Client: A phenylalanine flanked by acidic residues marks this site on the hydrogenase maturation factor HypA from Bacteroidota.

The target is: MHELSIAVNIVSELDQIVRKENAVKVVSFTLKIGTLSGIVPEALDFALESAVKETLCEGSTWKIEKEEAMGKCSVCFHEFPMEEIYSPCPVCGAFNPEIIAGQGLKIVSVEIEE

The starting 76-residue minibinder is: QSRREFLQWLLRLAQLYAEGKIDRDSALEFAQVIRKLFRDLKDDEAERLIEEAMRIIENDPEKVEEFIEKVKRKLQ

Co-folded model of the target and the binder:
Amino acid sequence: MHELSIAVNIVSELDQIVRKENAVKVVSFTLKIGTLSGIVPEALDFALESAVKETLCEGSTWKIEKEEAMGKCSVCFHEFPMEEIYSPCPVCGAFNPEIIAGQGLKIVSVEIEE
Amino acid sequence: QSRREFLQWLLRLAQLYAEGKIDRDSALEFAQVIRKLFRDLKDDEAERLIEEAMRIIENDPEKVEEFIEKVKRKLQ
């Protein structure tokens, strides 16, 4: 459900890019998924294979890359890599970081064919 | 599309589920997507296999490994 819905939304966004640029199709694209996003890369990859069928993304290739999660301490403002949602600040030990990266999904590049 | 391609998709679905990489509801949705993608095969065995996969996911998840081996044998 989660990965399938994400894949459909990605393909829809890519189709819109192709139409806006008056292009023919998507050749390739690169996604970046945050390590704290809860997205399973293998499930997303499988979902994308189904979602591209009968769209302007059919026949395309893609890469799924990971984005390291980053937190910013709410007490001392130090920025640090996070492996878990509740990671303590390595400088001051506070357990209250703001997550500033690595929770989402981004389309970081698209190659289209005219 | 071919029966071989259908079996490969079905195998991937069953393996993702068995490995806990997709949950029950996601696996059932993927099964419906596979059914729609391969409806033009008009292949009674393929239809029986996807129905069996869905019943296993819904009711008998302990049988999923046996089902995976069944699909692998058909791919040989």

Consultant: That is target Phe46, contacted by binder Trp9, Arg12, Leu13 and Leu16 from helix 1 and Phe30 from helix 2. All structures and binding effects here are computed, not measured.

Client: Might the Trp9His, Ser26Phe and Phe30Trp variant bind more poorly?

Consultant: Yes, far poorer binding is expected. Originally, Trp9 lies against target Phe46, Glu49 and Ser50, Ser26 against Met1, and Phe30 against Leu4, Phe46 and Ala47. No reliable pose emerges, perhaps because larger rings crowd helix 2. The start remains the current lead.

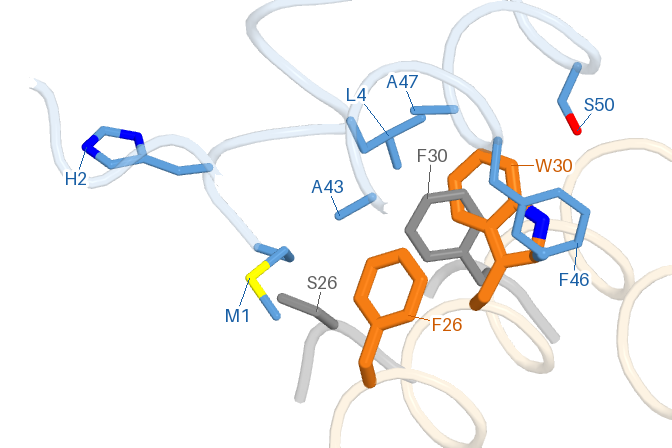
Phe30Trp and Ser26Phe, old side chains gray and new orange, with target Met1, Leu4 and Phe46 in blue. Only one of the repeated predictions is pictured each time, with dashes for its possible hydrogen bonds; a bond that most other predictions lack is treated as absent in the text.

Client: Is Arg12Val with Lys21Phe likely to harm binding?

Consultant: Yes, it is predicted to be very harmful. Arg12 forms salt bridges with target Asp45 and Glu49, and loop residue Lys21 with Glu42. Hydrophobic replacements cannot pair with those acids, which may explain why no convincing complex forms.

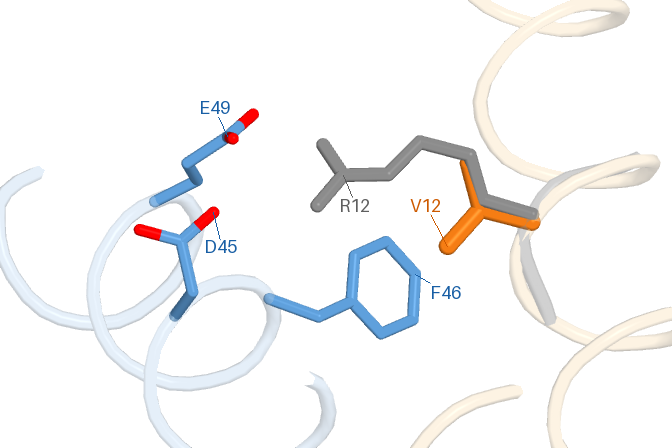
Arg12Val, overlaid on the lead's pose, with target Asp45, Phe46 and Glu49.

Client: Do Glu29Lys and Ile34Asn make the binder stickier?

Consultant: No, less sticky in the model. On helix 2, position 29 shifts from target Met1 to His2, and position 34 trades a graze of Phe46 for a hydrogen bond to Ser50. Binder Val33 gains target Leu4, but Trp9 and Leu37 lose packing around Ser50, possibly outweighing the gains.

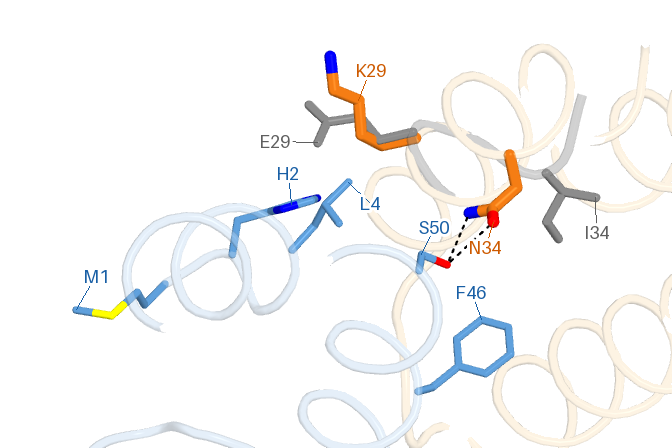
Glu29Lys and Ile34Asn with target Met1, His2, Phe46 and Ser50.

Client: If we swap in Lys21Tyr and Glu29Gly, does the binder hold on differently?

Consultant: Yes, it is predicted to lose hold badly, with no dependable pose. Tyrosine cannot keep the salt bridge to target Glu42, and glycine removes the side chain touching Met1 and may loosen helix 2.

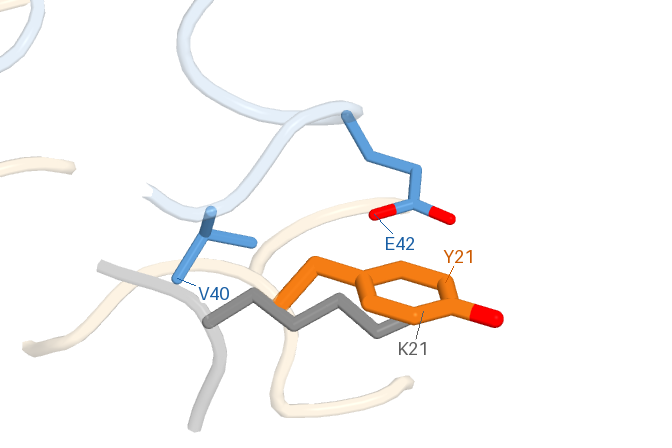
Lys21Tyr with target Val40 and Glu42.

Client: Is the Arg12Ile and Leu13Glu variant a stronger binder?

Consultant: No, it is predicted to be much weaker, and its placement is uncertain. Both original residues touch target Phe46. Removing arginine's salt bridges while adding an acid probably suits this acidic neighborhood poorly.

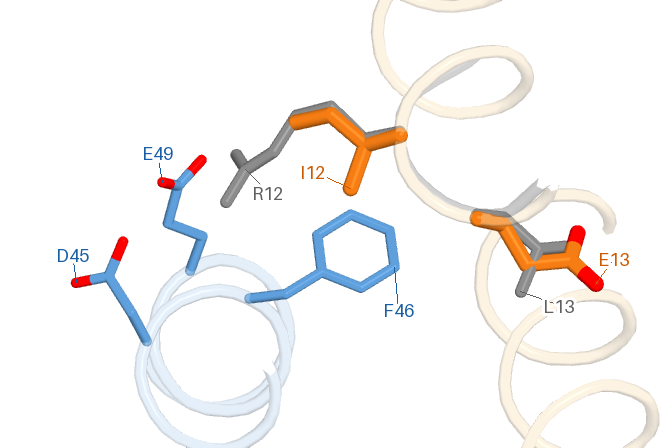
Arg12Ile and Leu13Glu, overlaid on the lead's pose, with target Asp45, Phe46 and Glu49.

Client: Would Glu5Tyr with Trp9Arg be a step backward?

Consultant: No, a predicted step forward, and it becomes the current lead. Like tryptophan, Arg9 rests against target Phe46 and Glu49, but it adds a salt bridge to Glu49 and hydrogen bonds to Ser50 and the Phe46 backbone. Position 5, which brushed target Lys53, now brushes Glu49 too. Arginine looks the likelier contributor, though the mutations come together.

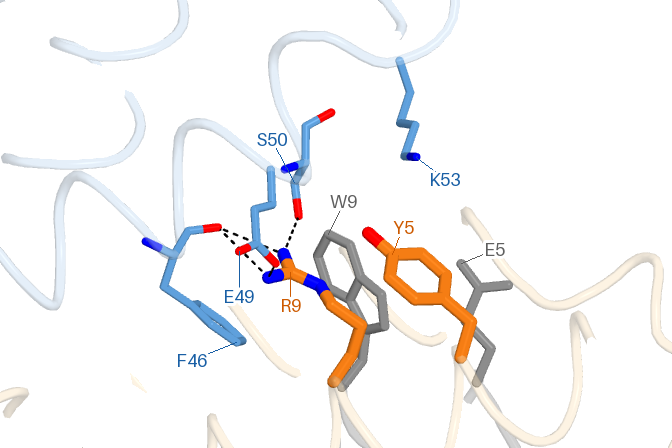
Trp9Arg and Glu5Tyr with target Phe46, Glu49, Ser50 and Lys53.

Client: Might adding Asp25Glu and Leu37Arg give poorer binding?

Consultant: No, better binding is expected, and both helix 2 mutations join the current lead. Position 25 has no stable contact either way, position 37 keeps target Lys53 but leaves Ser50, and binder Glu29 leaves Met1. These contacts don't explain the gain.

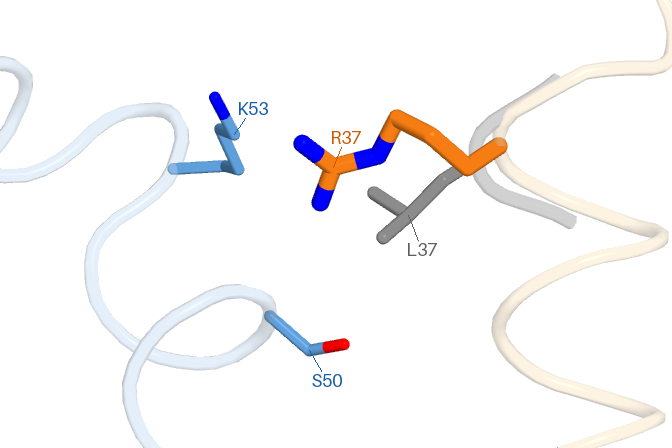
Leu37Arg with target Ser50 and Lys53.

Client: Are Arg9Phe and Arg37Gln likely to be harmful?

Consultant: Yes, very harmful by prediction. Phe9 still touches target Phe46 and Glu49 but lacks arginine's polar bonds. Gln37 exchanges target Lys53 for Ser50, bonding to its backbone. Binder Arg12 gains a bridge to Glu49, while the lead's Tyr5 hydrogen bond to Glu49 and Ile22 contact with Ala43 disappear. Packing alone at position 9 seems a poor substitute.

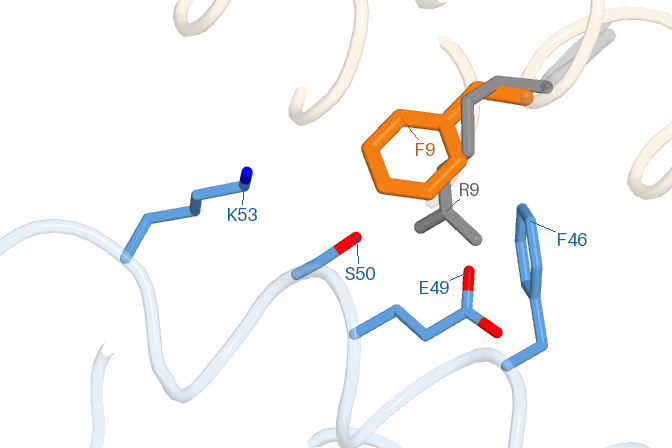
Arg9Phe with target Phe46, Glu49 and Ser50.

Client: Do Phe30Leu and Arg35Lys make it stickier?

Consultant: No, far less sticky as modelled, with no settled pose. Arg35 has no lasting target contact, so shrinking the side chain against target Leu4, Phe46 and Ala47 is the likelier cause in this sequence.

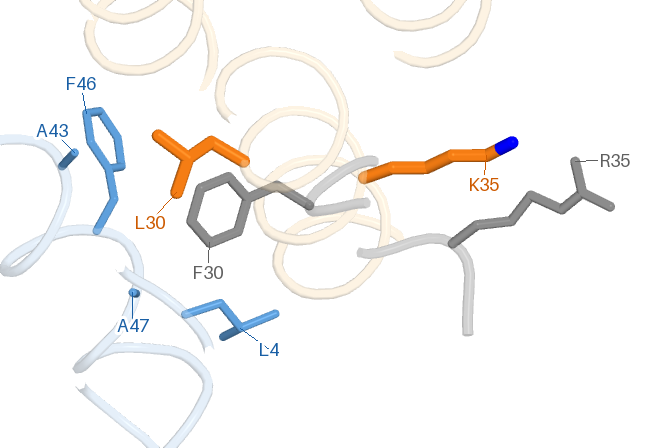
Phe30Leu and Arg35Lys with target Leu4, Phe46 and Ala47.

Client: With Gln8Arg and Glu19Gln, does it hold on any differently?

Consultant: Not really; the predicted hold is similar, so the lead stays. Neither helix 1 position steadily engages the target, before or after.

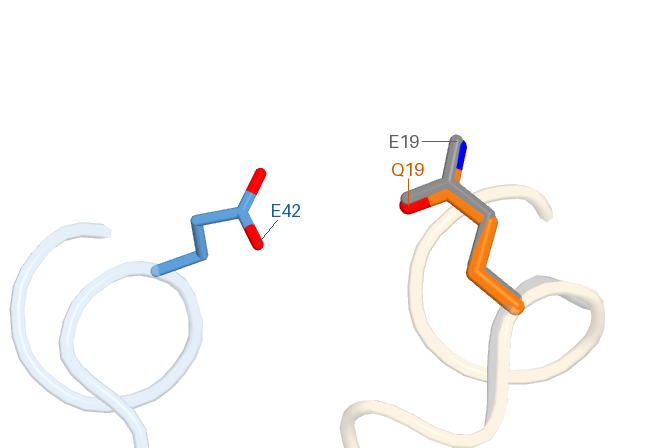
Glu19Gln with target Glu42.

Client: Is the Phe30Leu and Asn59Phe variant stronger?

Consultant: No, it is computed to be far weaker, without a trustworthy pose. Asn59, on helix 3, is outside the interface, so suspicion again falls on losing the ring at position 30.

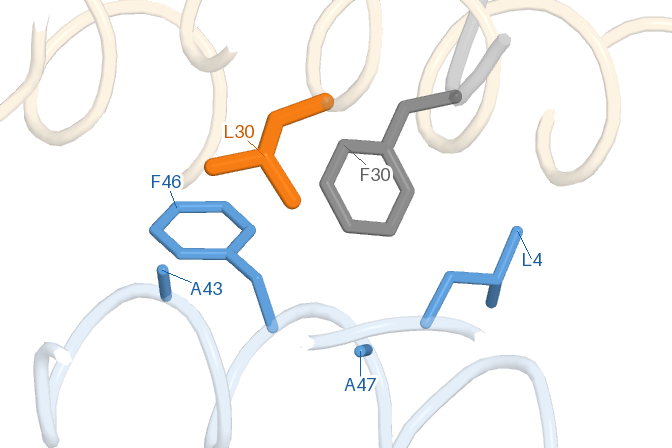
Phe30Leu with target Leu4, Ala43, Phe46 and Ala47.

Client: Would Arg9Gln, Ile22Leu and Val33Thr be a step backward?

Consultant: Yes, predicted binding worsens sharply. Gln9 replaces arginine's network with just a hydrogen bond to target Glu49, and binder Tyr5 loses its own. Loop position 22 slips to a glancing contact with target Ala43, while position 33 still skims Leu4 and Ser50. Losing Arg9 plausibly matters most.

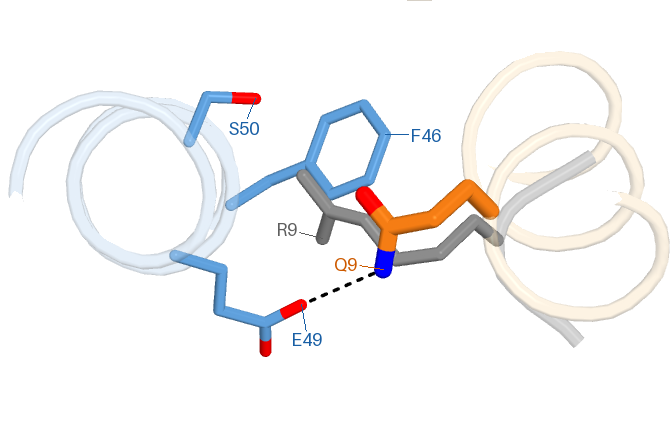
Arg9Gln with target Phe46, Glu49 and Ser50.

Client: Might Ile22Met with Asp40Pro bind more poorly?

Consultant: No, similar binding is expected, and neither is kept. Met22 retains target Ala43 and also reaches Phe46, but binder Arg9 loses its salt bridge. Position 40 stays off the interface.

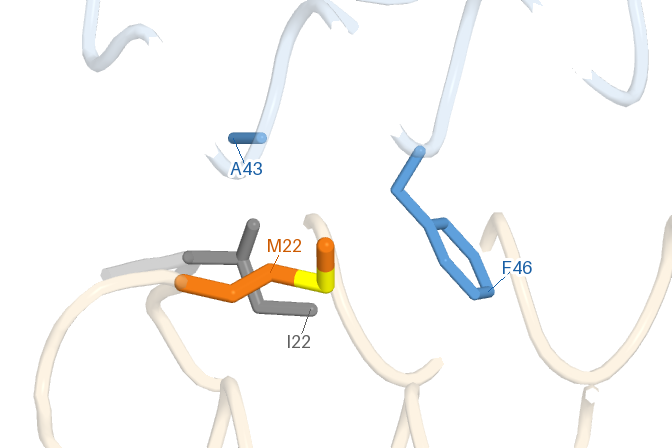
Ile22Met with target Ala43 and Phe46.

Client: Is Ile22Met with Glu29Asp likely to be harmful?

Consultant: No, it is predicted to be neutral, leaving the lead unchanged. Met22 again reaches target Phe46. The lead's Glu29 hydrogen-bonds to target His2 and touches Leu4, whereas the shorter Asp29 meets Met1. Gain and loss may cancel.

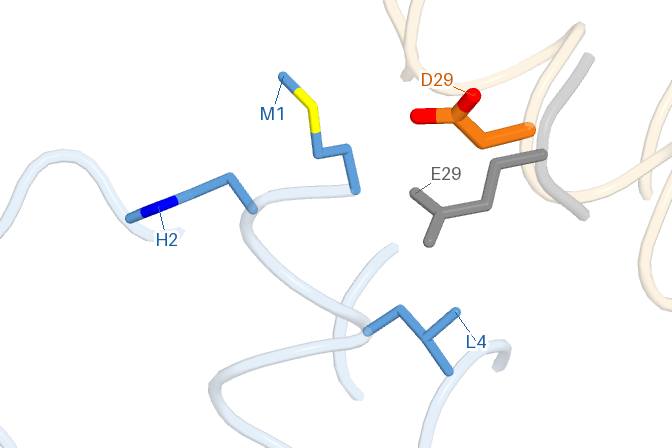
Glu29Asp with target Met1, His2 and Leu4.

Client: Do Leu16Tyr and Phe30Met make it stickier?

Consultant: No, much less sticky by prediction, with no clear docking arrangement. Leu16 fits against target Glu42 and Phe46, and Phe30 also meets Phe46. A bulkier residue and a more flexible one may together spoil that fit.

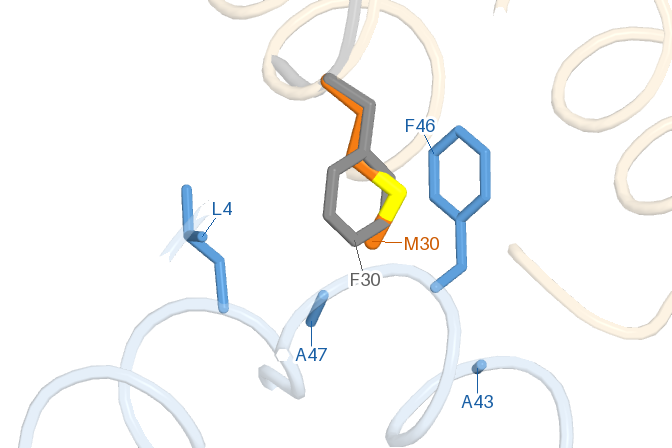
Phe30Met, overlaid on the lead's pose, with target Leu4, Phe46 and Ala47.

Client: If we swap in Phe30Leu, Asp44Pro and Glu69Ala, does the hold change?

Consultant: Yes, the modelled hold is far worse, and the pose is unresolved. Binder Asp44 and Glu69 lack steady target contacts. Reduced packing at position 30 could be responsible, as could proline disturbing helix 3.

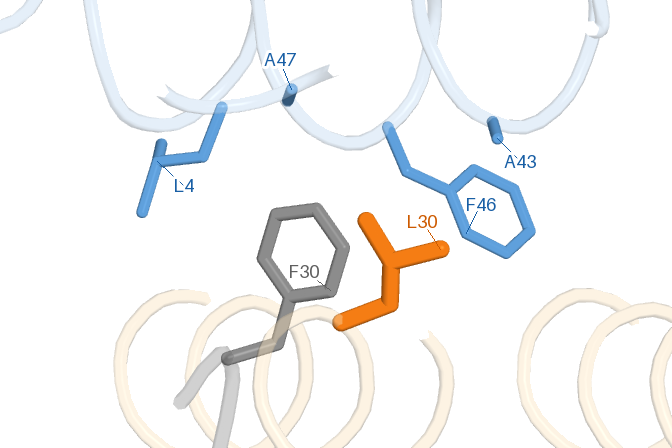
Phe30Leu with target Leu4, Ala43, Phe46 and Ala47.

Client: Is the Arg9Trp, Leu13Val and Glu29Leu variant stronger?

Consultant: No, it is predicted to be far weaker and cannot be placed reliably. It gives up arginine's polar network, shortens a side chain against target Phe46, and removes the hydrogen-bond partner of target His2. Any of these could contribute.

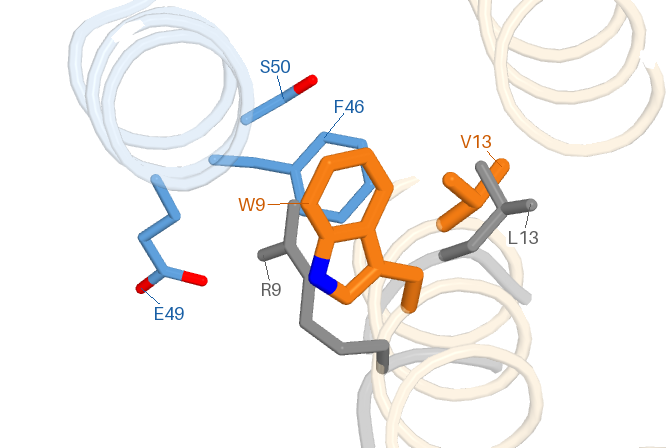
Arg9Trp and Leu13Val with target Phe46, Glu49 and Ser50.

Client: Would Tyr17Phe, Ile22Met and Phe30Leu be a step backward?

Consultant: No, this round is a predicted step forward, and all three enter the current lead. Leu30 keeps phenylalanine's contacts with target Leu4, Phe46 and Ala47, Met22 keeps Ala43, and position 17 still has no steady contact. Binder Asp23 and Ser26 gain hydrogen bonds to the target's Met1 backbone, and Ser26 another to Glu3, while Glu29 leaves Leu4. Since Phe30Leu fares badly in other company and Ile22Met variants are otherwise neutral, the three may repack together, though none is isolated.

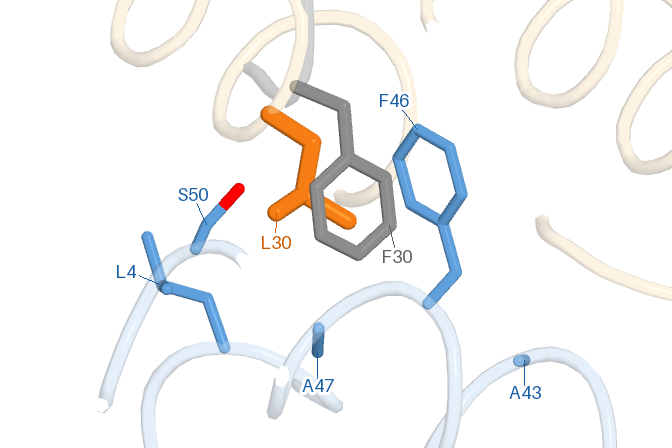
Phe30Leu with target Leu4, Ala43, Phe46, Ala47 and Ser50.

Client: Which design is best overall?

Consultant: That one, predicted to bind far better than the start. It carries Glu5Tyr, Trp9Arg, Tyr17Phe, Ile22Met, Asp25Glu, Phe30Leu and Leu37Arg.

Its sequence is: QSRRYFLQRLLRLAQLFAEGKMDRESALELAQVIRKRFRDLKDDEAERLIEEAMRIIENDPEKVEEFIEKVKRKLQ

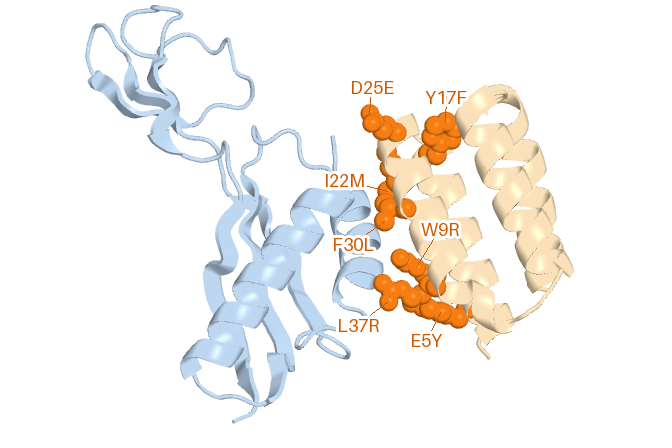
The final complex, target pale blue and binder pale orange, with side chains that differ from the start as orange spheres.

Client: So what does this target want from a binder?

Consultant: The predictions favor hydrophobic side chains around target Phe46, here binder Leu13, Leu16, Leu30 and Ile34, with Met22 against nearby Ala43. They favor positive charges facing the target's acids: Arg9 to Glu49, Arg12 to Asp45 and Lys21 to Glu42. At the edges, binder Tyr5 hydrogen-bonds to Glu49, Asp23 and Ser26 bond to the target's N-terminal residues, and Arg37 rests against Lys53.

They disfavor variants that remove the charge at binder positions 9, 12 or 21, or put an acid or a smaller residue at 13. Position 30 appears to depend on its surroundings: phenylalanine is the safer choice, with leucine favored only alongside Phe17 and Met22.